Scientist: The target is a lytic transglycosylase domain-containing protein from Acetobacteraceae, possibly just one domain: MTDLPPCAAVAADAYHVPSAIIAHVVENSGQRGIGVMRIDPGWLPILERAGFDPTLVRDDVCMNIAAGAWILAWAGAGGHGGQPHQHEAPPPARPLPGALSTCVTRAAAHYHIPEVLFRAILLTEGGAVGRISRNPNGSYDMGPAQVNSTHLAELAHFGITRDELINDGCLNLHVGAWILARELDGHTPAEPGEFWRRVGNYNSRTPKLNQAYQRKVWRNASIAAQSQSHGPS

The starting design is an 85-residue minibinder: SLEEKIEELIEKIIKLFKKSKDIISSRNFMFFVKIYRISGKKYIKEHIKQLKTVIKGTDDDEIKELLEELLELLEELDDDDDDDD

A model of the two together, with the target as the first chain:
Amino acid sequence: MTDLPPCAAVAADAYHVPSAIIAHVVENSGQRGIGVMRIDPGWLPILERAGFDPTLVRDDVCMNIAAGAWILAWAGAGGHGGQPHQHEAPPPARPLPGALSTCVTRAAAHYHIPEVLFRAILLTEGGAVGRISRNPNGSYDMGPAQVNSTHLAELAHFGITRDELINDGCLNLHVGAWILARELDGHTPAEPGEFWRRVGNYNSRTPKLNQAYQRKVWRNASIAAQSQSHGPS
Amino acid sequence: SLEEKIEELIEKIIKLFKKSKDIISSRNFMFFVKIYRISGKKYIKEHIKQLKTVIKGTDDDEIKELLEELLELLEELDDDDDDDD
Repeated sequence: MTDLPPCAAVAADAYHVPSAIIAHVVENSGQRGIGVMRIDPGWLPILERAGFDPTLVRDDVCMNIAAGAWILAWAGAGGHGGQPHQHEAPPPARPLPGALSTCVTRAAAHYHIPEVLFRAILLTEGGAVGRISRNPNGSYDMGPAQVNSTHLAELAHFGITRDELINDGCLNLHVGAWILARELDGHTPAEPGEFWRRVGNYNSRTPKLNQAYQRKVWRNASIAAQSQSHGPS
Repeated sequence: SLEEKIEELIEKIIKLFKKSKDIISSRNFMFFVKIYRISGKKYIKEHIKQLKTVIKGTDDDEIKELLEELLELLEELDDDDDDDD
């Protein structure tokens, strides 16, 4: 059996992840990724914002294990003893067209948000250029990032119109990234639960809707990271 | 103020782009303007990077000269922000 370093038990306790899950991930040698936890590189921007040095995540076994445990300890699953895959995952949302993919990368870089996270949100929203989705409260969501109509008054002040948000995919993506950046902004503690609550605020501040959204985004994050890998199309 | 000078120069450049046949550069500049206006000086270093790209893609010498002047104003605004207000 794999002999884990003592820091694995510390990480398991700190993030409320069963040590057996950490051991299983370490023992599963057939997959690529960073370090013993085989972390998908698309997580590195998220981990850096949470306070993990990407160089140490790659090069230090204990930092790698702590980062992997942090990923596993997402607010809706990690500390409860449940498995992250207790339910069959829904089919993934459709990928963005290639031209919009470049705009996603640029928008994420512009607002200093993790690209893999933004792509996971876009997959979760399932938006498209020209898409309008109505909400039960009378508001509606627009375009690839599904920007909510509650932002229209503020955006109009800056000369951005409803029609542009619906029909200009790259502008919509920049606005969506800007909204996410505002939700993640401030003195973020390295607590995974607070990070994911802020992610959930992109959809709703209502706790149950927020938590459901967090789970969807978390599941889609690995799909978004795979689409960035430059493997076979 | 410096911000007022920036907005005046932006409007002057918009007017010149409306007369220009360079539709791609005009669209790229308008995109820059919208992003600058919504996110403001918090992202000034990113606005500078974006404006440099617009400058590289602009062929008209008169417009390019004004874009360079705008870049100088943004760089001046960036320097003021580094004073930790």

Where do they meet?

Colleague: The binder's second helix lies against a largely hydrophobic target patch including F158, I160, L171 and W178, with acidic E164 and D185 nearby. The following loop and third helix meet target H110, Y111 and H112. All structures and outcomes here are computed rather than measured.

Scientist: Binder D61, in the fourth helix, has no lasting target contact. How does predicted affinity change with D61E?

Colleague: It holds steady. Glutamate keeps the charge and makes no lasting contact either, which probably explains the tie. The parent sequence, meaning the best design so far, stays unchanged.

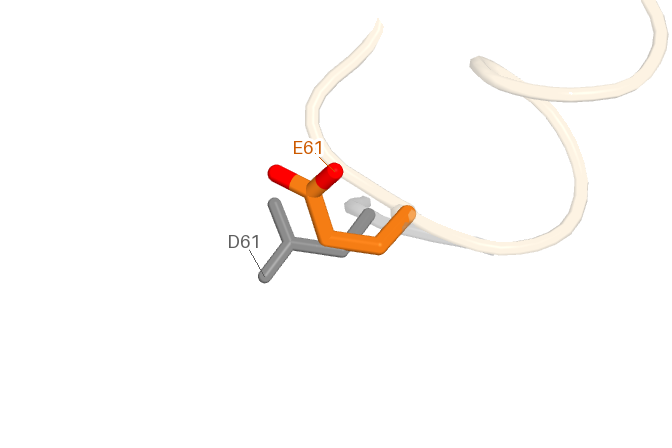
D61E has no target residue near enough to draw; close-ups show old side chains gray, new ones orange and target residues blue. The close-ups each come from a single predicted structure, whose polar contacts are dashed; the text counts only contacts that most of the models share.

Scientist: Binder T53, in the third helix, also lacks a steady partner. Is T53E better, worse or the same?

Colleague: Better, by prediction, and it becomes the parent sequence. E53 only grazes target R106, but attraction between their opposite charges may help even without close packing.

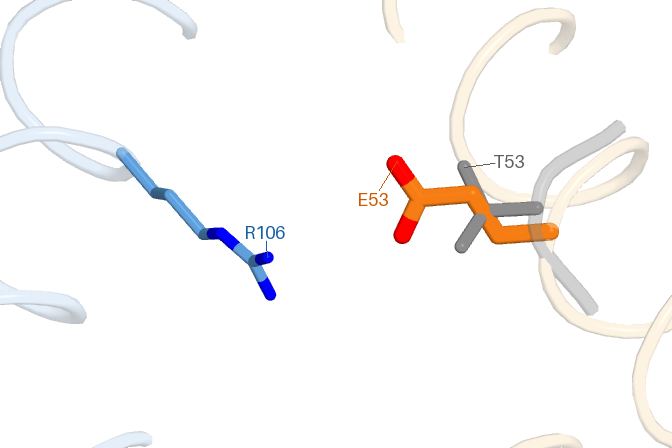
T53E is shown with target R106.

Scientist: Binder K34 rests against target I160 and L171 and forms a salt bridge with E164. Binder R37 leans on target F158, and binder H47 brushes target H110. How does K34N+R37F+H47T fare?

Colleague: It fares far worse in the model, with no reliable placement on the target. Losing the salt bridge is a plausible cause, though the replacements cannot be judged separately.

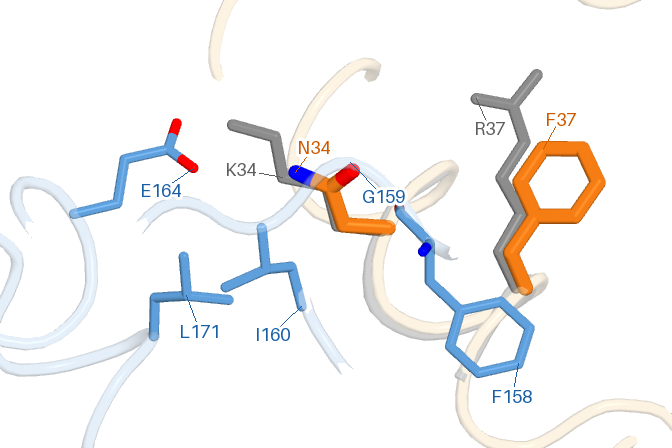
K34N and R37F are overlaid on the parent pose, with target F158, I160, E164 and L171.

Scientist: K34Y+R37K+E53N changes the same lysine and arginine, plus the glutamate near target R106. Is it worse than the parent sequence?

Colleague: Yes, predicted binding is far worse, and the pose is uncertain. Position 37 stays positive, but the charges facing target E164 and R106 both disappear, which may be the cost.

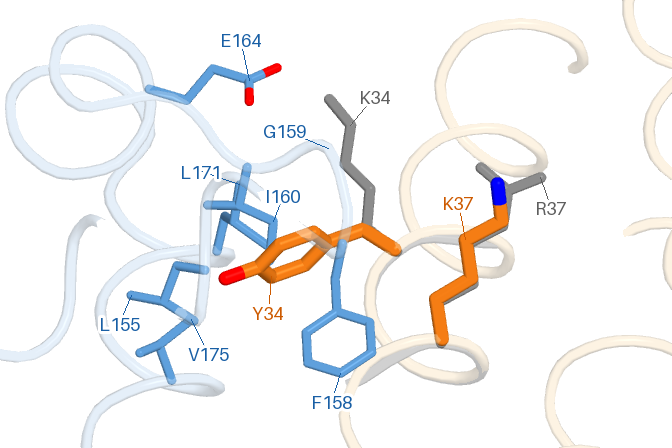
K34Y and R37K are overlaid on the parent pose, with target F158, I160 and E164.

Scientist: What does R37M alone, replacing the arginine against target F158, do to predicted affinity?

Colleague: It falls. Methionine still lies against F158, so the contacts don't explain the drop. Arginine's charge or polar tip may contribute something beyond packing.

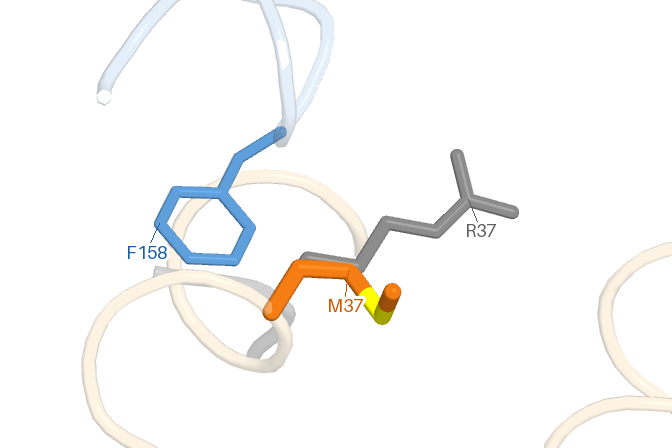
R37M is shown with target F158.

Scientist: Binder I38 touches target F158, I160 and W178, while Y43, in the binder's loop, touches target Y111. With R37 also replaced, is R37N+I38F+Y43W better, worse or the same?

Colleague: Far worse, as computed. Binder F38 additionally reaches target L155, H174 and V175, W43 adds target H112, and S39 meets target Y111. However, binder N37 hardly reaches target F158, and I35 loses target H110. The larger rings may disturb the fit, so more contacts need not mean a better interface.

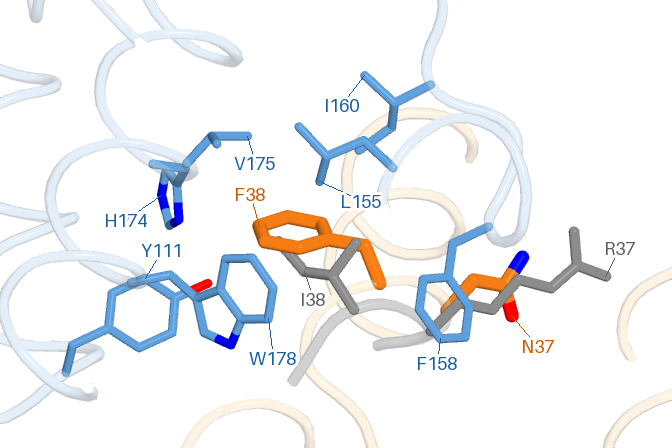
I38F and R37N are shown with target L155, F158, I160, H174 and W178.

Scientist: Binder E46 lies against target H110 and H112, hydrogen-bonding to the latter. How does Y43L+E46T+H47Y fare, also changing the residues beside target Y111 and H110?

Colleague: It is predicted to fare far worse, without a dependable pose. Threonine may be too short to keep the hydrogen bond, and leucine lacks tyrosine's ring, but neither effect is isolated.

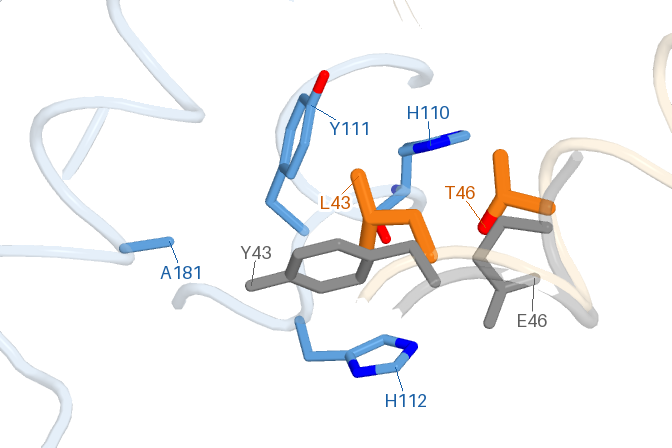
Y43L and E46T are overlaid on the parent pose, with target H110, Y111 and H112.

Scientist: I38M changes only the isoleucine against target F158, I160 and W178. Is this variant worse?

Colleague: No, its predicted binding is better, and it becomes the parent sequence. M38 keeps those partners and adds target L155 and V175, while binder K34 gains target G159. A longer, flexible, unbranched side chain probably fills this hydrophobic pocket more fully.

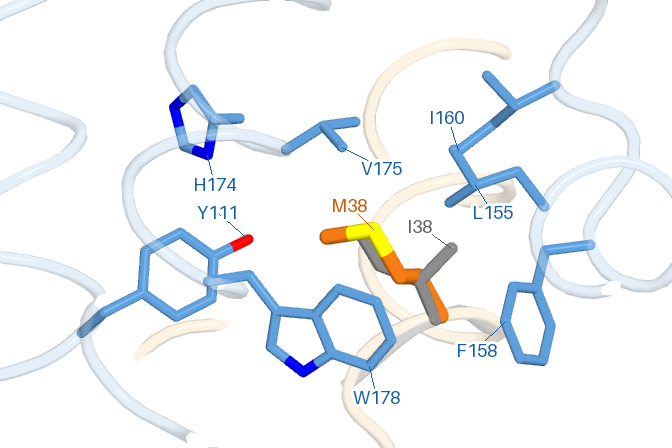
I38M is shown with target L155, F158, I160, V175 and W178.

Scientist: Describe the change in predicted affinity when M38N replaces that methionine in the pocket.

Colleague: It falls steeply. The binder adopts a different pose, with N38 against target F158 and G159. A short, polar amide seems poorly suited to a pocket that accommodates isoleucine or methionine.

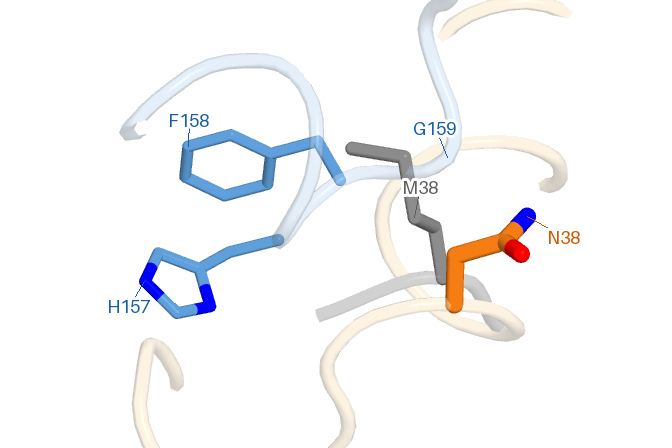
M38N is shown with target H157, F158 and G159, the parent binder overlaid on the variant's pose.

Scientist: Binder S25 and M30, in the second helix, have no lasting target contacts, while Q50, in the third, touches target H110. Is S25G+M30S+Q50L better, worse or the same?

Colleague: Better in the prediction, so all three enter the parent sequence. None of the new residues steadily touches the target, but binder H47 now hydrogen-bonds to target H110. Removing the glutamine may free H110 for that bond, although no single replacement can be credited.

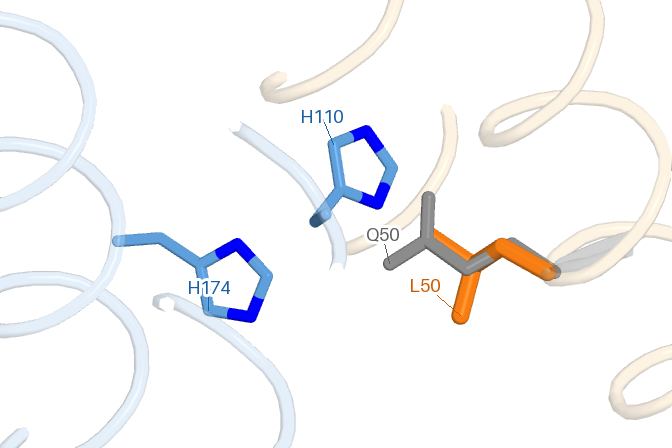
Q50L is shown with target H110 and H174.

Scientist: Binder S39, in the second helix, just skims target H110, Y111 and W178. How does S39Y fare?

Colleague: Far worse in the model, which finds no convincing placement. Serine already sits close to three target rings, so there is probably no room for tyrosine.

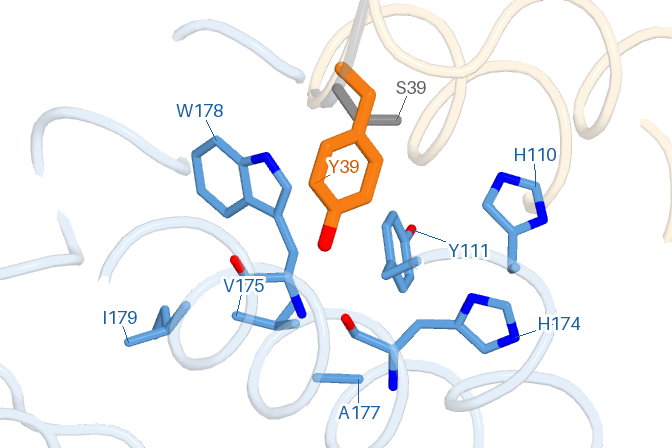
S39Y is overlaid on the parent pose, with target H110, Y111, H174 and W178.

Scientist: Binder F31 rests on target L171 and H174, Y43 now spans target H110, Y111 and H112, and E46 still bonds to target H112. Is F31I+Y43N+E46K worse than the parent sequence?

Colleague: Yes, predicted binding is far worse, with no trustworthy pose. Two aromatic contacts are replaced and a hydrogen-bond acceptor becomes a positive donor. Any of these could be responsible.

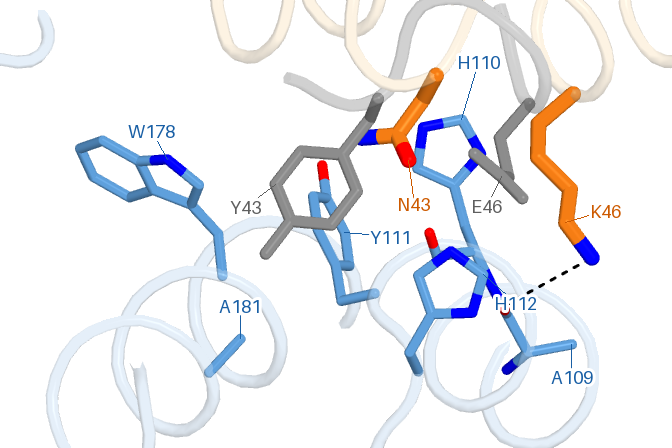
E46K and Y43N are shown with target H110, Y111 and H112.

Scientist: Binder R37 and Y43 retain their partners, and M38 now touches target Y111 as well as its pocket. What happens to predicted affinity with R37M+M38F+Y43L?

Colleague: It falls sharply, and the placement is unresolved. R37M is unfavorable alone in an earlier parent sequence, and a rigid ring at 38 or the loss of one at 43 may add to that.

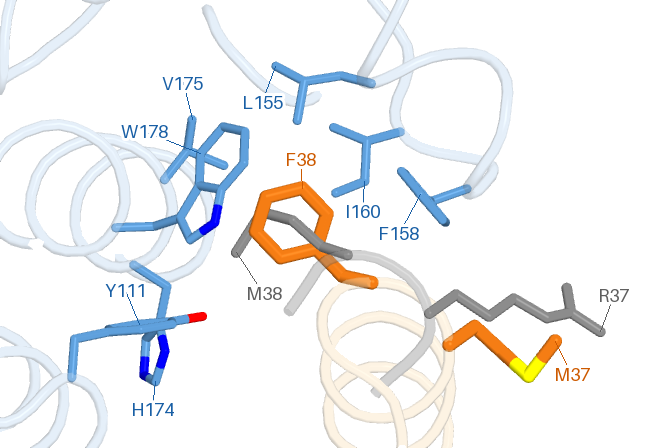
M38F and R37M are shown with target Y111, F158, I160 and W178.

Scientist: Binder I35 sits against target H110 and H174, and K42, in the binder's loop, forms a salt bridge with target D185. Is I35E+K42Y+E46D, which also shortens target H112's partner, better, worse or the same?

Colleague: Far worse, by prediction. Binder E35 hydrogen-bonds to target Y111 and H174, and D46 keeps the glutamate's contacts. But the salt bridge goes, binder M38 loses target L155, and H47 loses its bond to target H110. The new hydrogen bonds may not repay those losses and the cost of stripping water from a carboxylate.

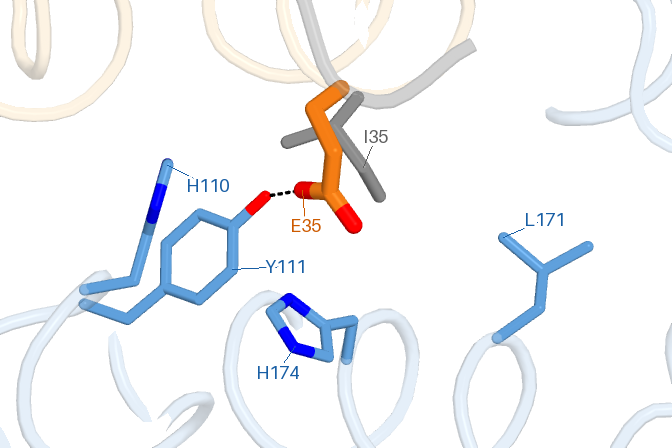
I35E is shown with target H110, Y111, L171 and H174.

Scientist: Binder K34 contacts target G159, I160 and E164, while Y43 and E46 cover the target stretch from H110 to H112. How does K34A+Y43W+E46D fare?

Colleague: It is predicted to fare far worse, with no settled pose. Alanine cannot pair with target E164, a likely cost, although the other replacements may contribute.

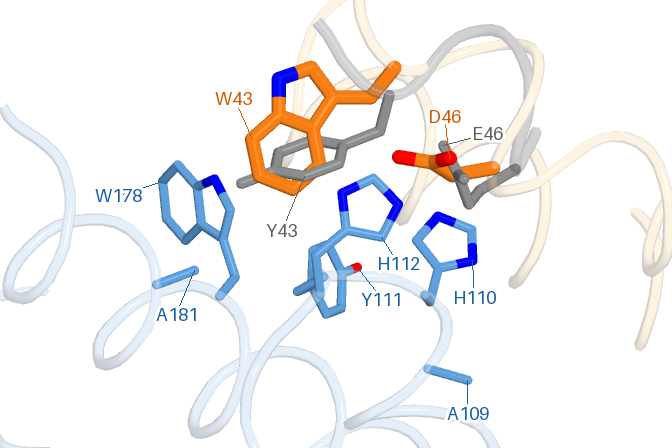
Y43W and E46D are overlaid on the parent pose, with target H110, Y111 and H112.

Scientist: Which design comes out best overall?

Colleague: The one carrying S25G+M30S+I38M+Q50L+T53E: SLEEKIEELIEKIIKLFKKSKDIIGSRNFSFFVKIYRMSGKKYIKEHIKLLKEVIKGTDDDEIKELLEELLELLEELDDDDDDDD

Its predicted binding is far better than the starting design's. The interface is confidently modelled, and binder E53 now forms a salt bridge with target R106.

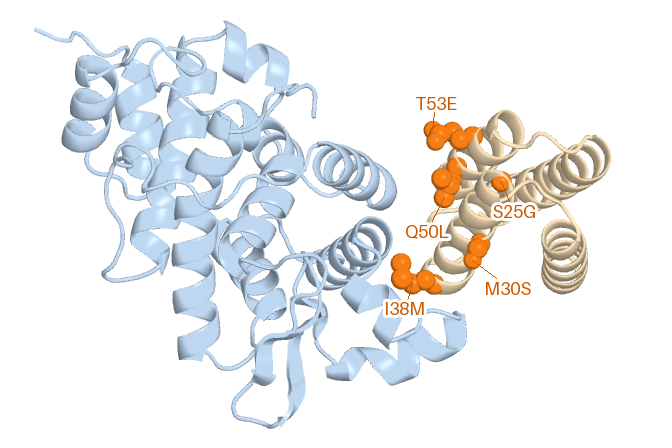
The final complex shows the target pale blue and the binder pale orange, with side chains that differ from the start as orange spheres.

Scientist: What does this target want from a binder?

Colleague: The predictions favor a flexible hydrophobic side chain at binder position 38, with methionine ahead of isoleucine, in the target pocket formed by L155, F158, I160, V175 and W178. Single replacements also support arginine at 37 against target F158, a small residue at 39, and glutamate at 53 near target R106.

The best model also has hydrophobic F31 and I35 against target H174, and positive K34 and K42 facing target E164 and D185. Aromatic Y43 covers target Y111, while E46 and H47 hydrogen-bond to target H112 and H110, respectively. These binder positions change only in combinations, so their individual importance is less certain.

The predictions argue against a short polar residue at 38 or bulk at 39 and, more tentatively, against phenylalanine at 38, a charge at 35, or giving up the salt bridges around the hydrophobic patch.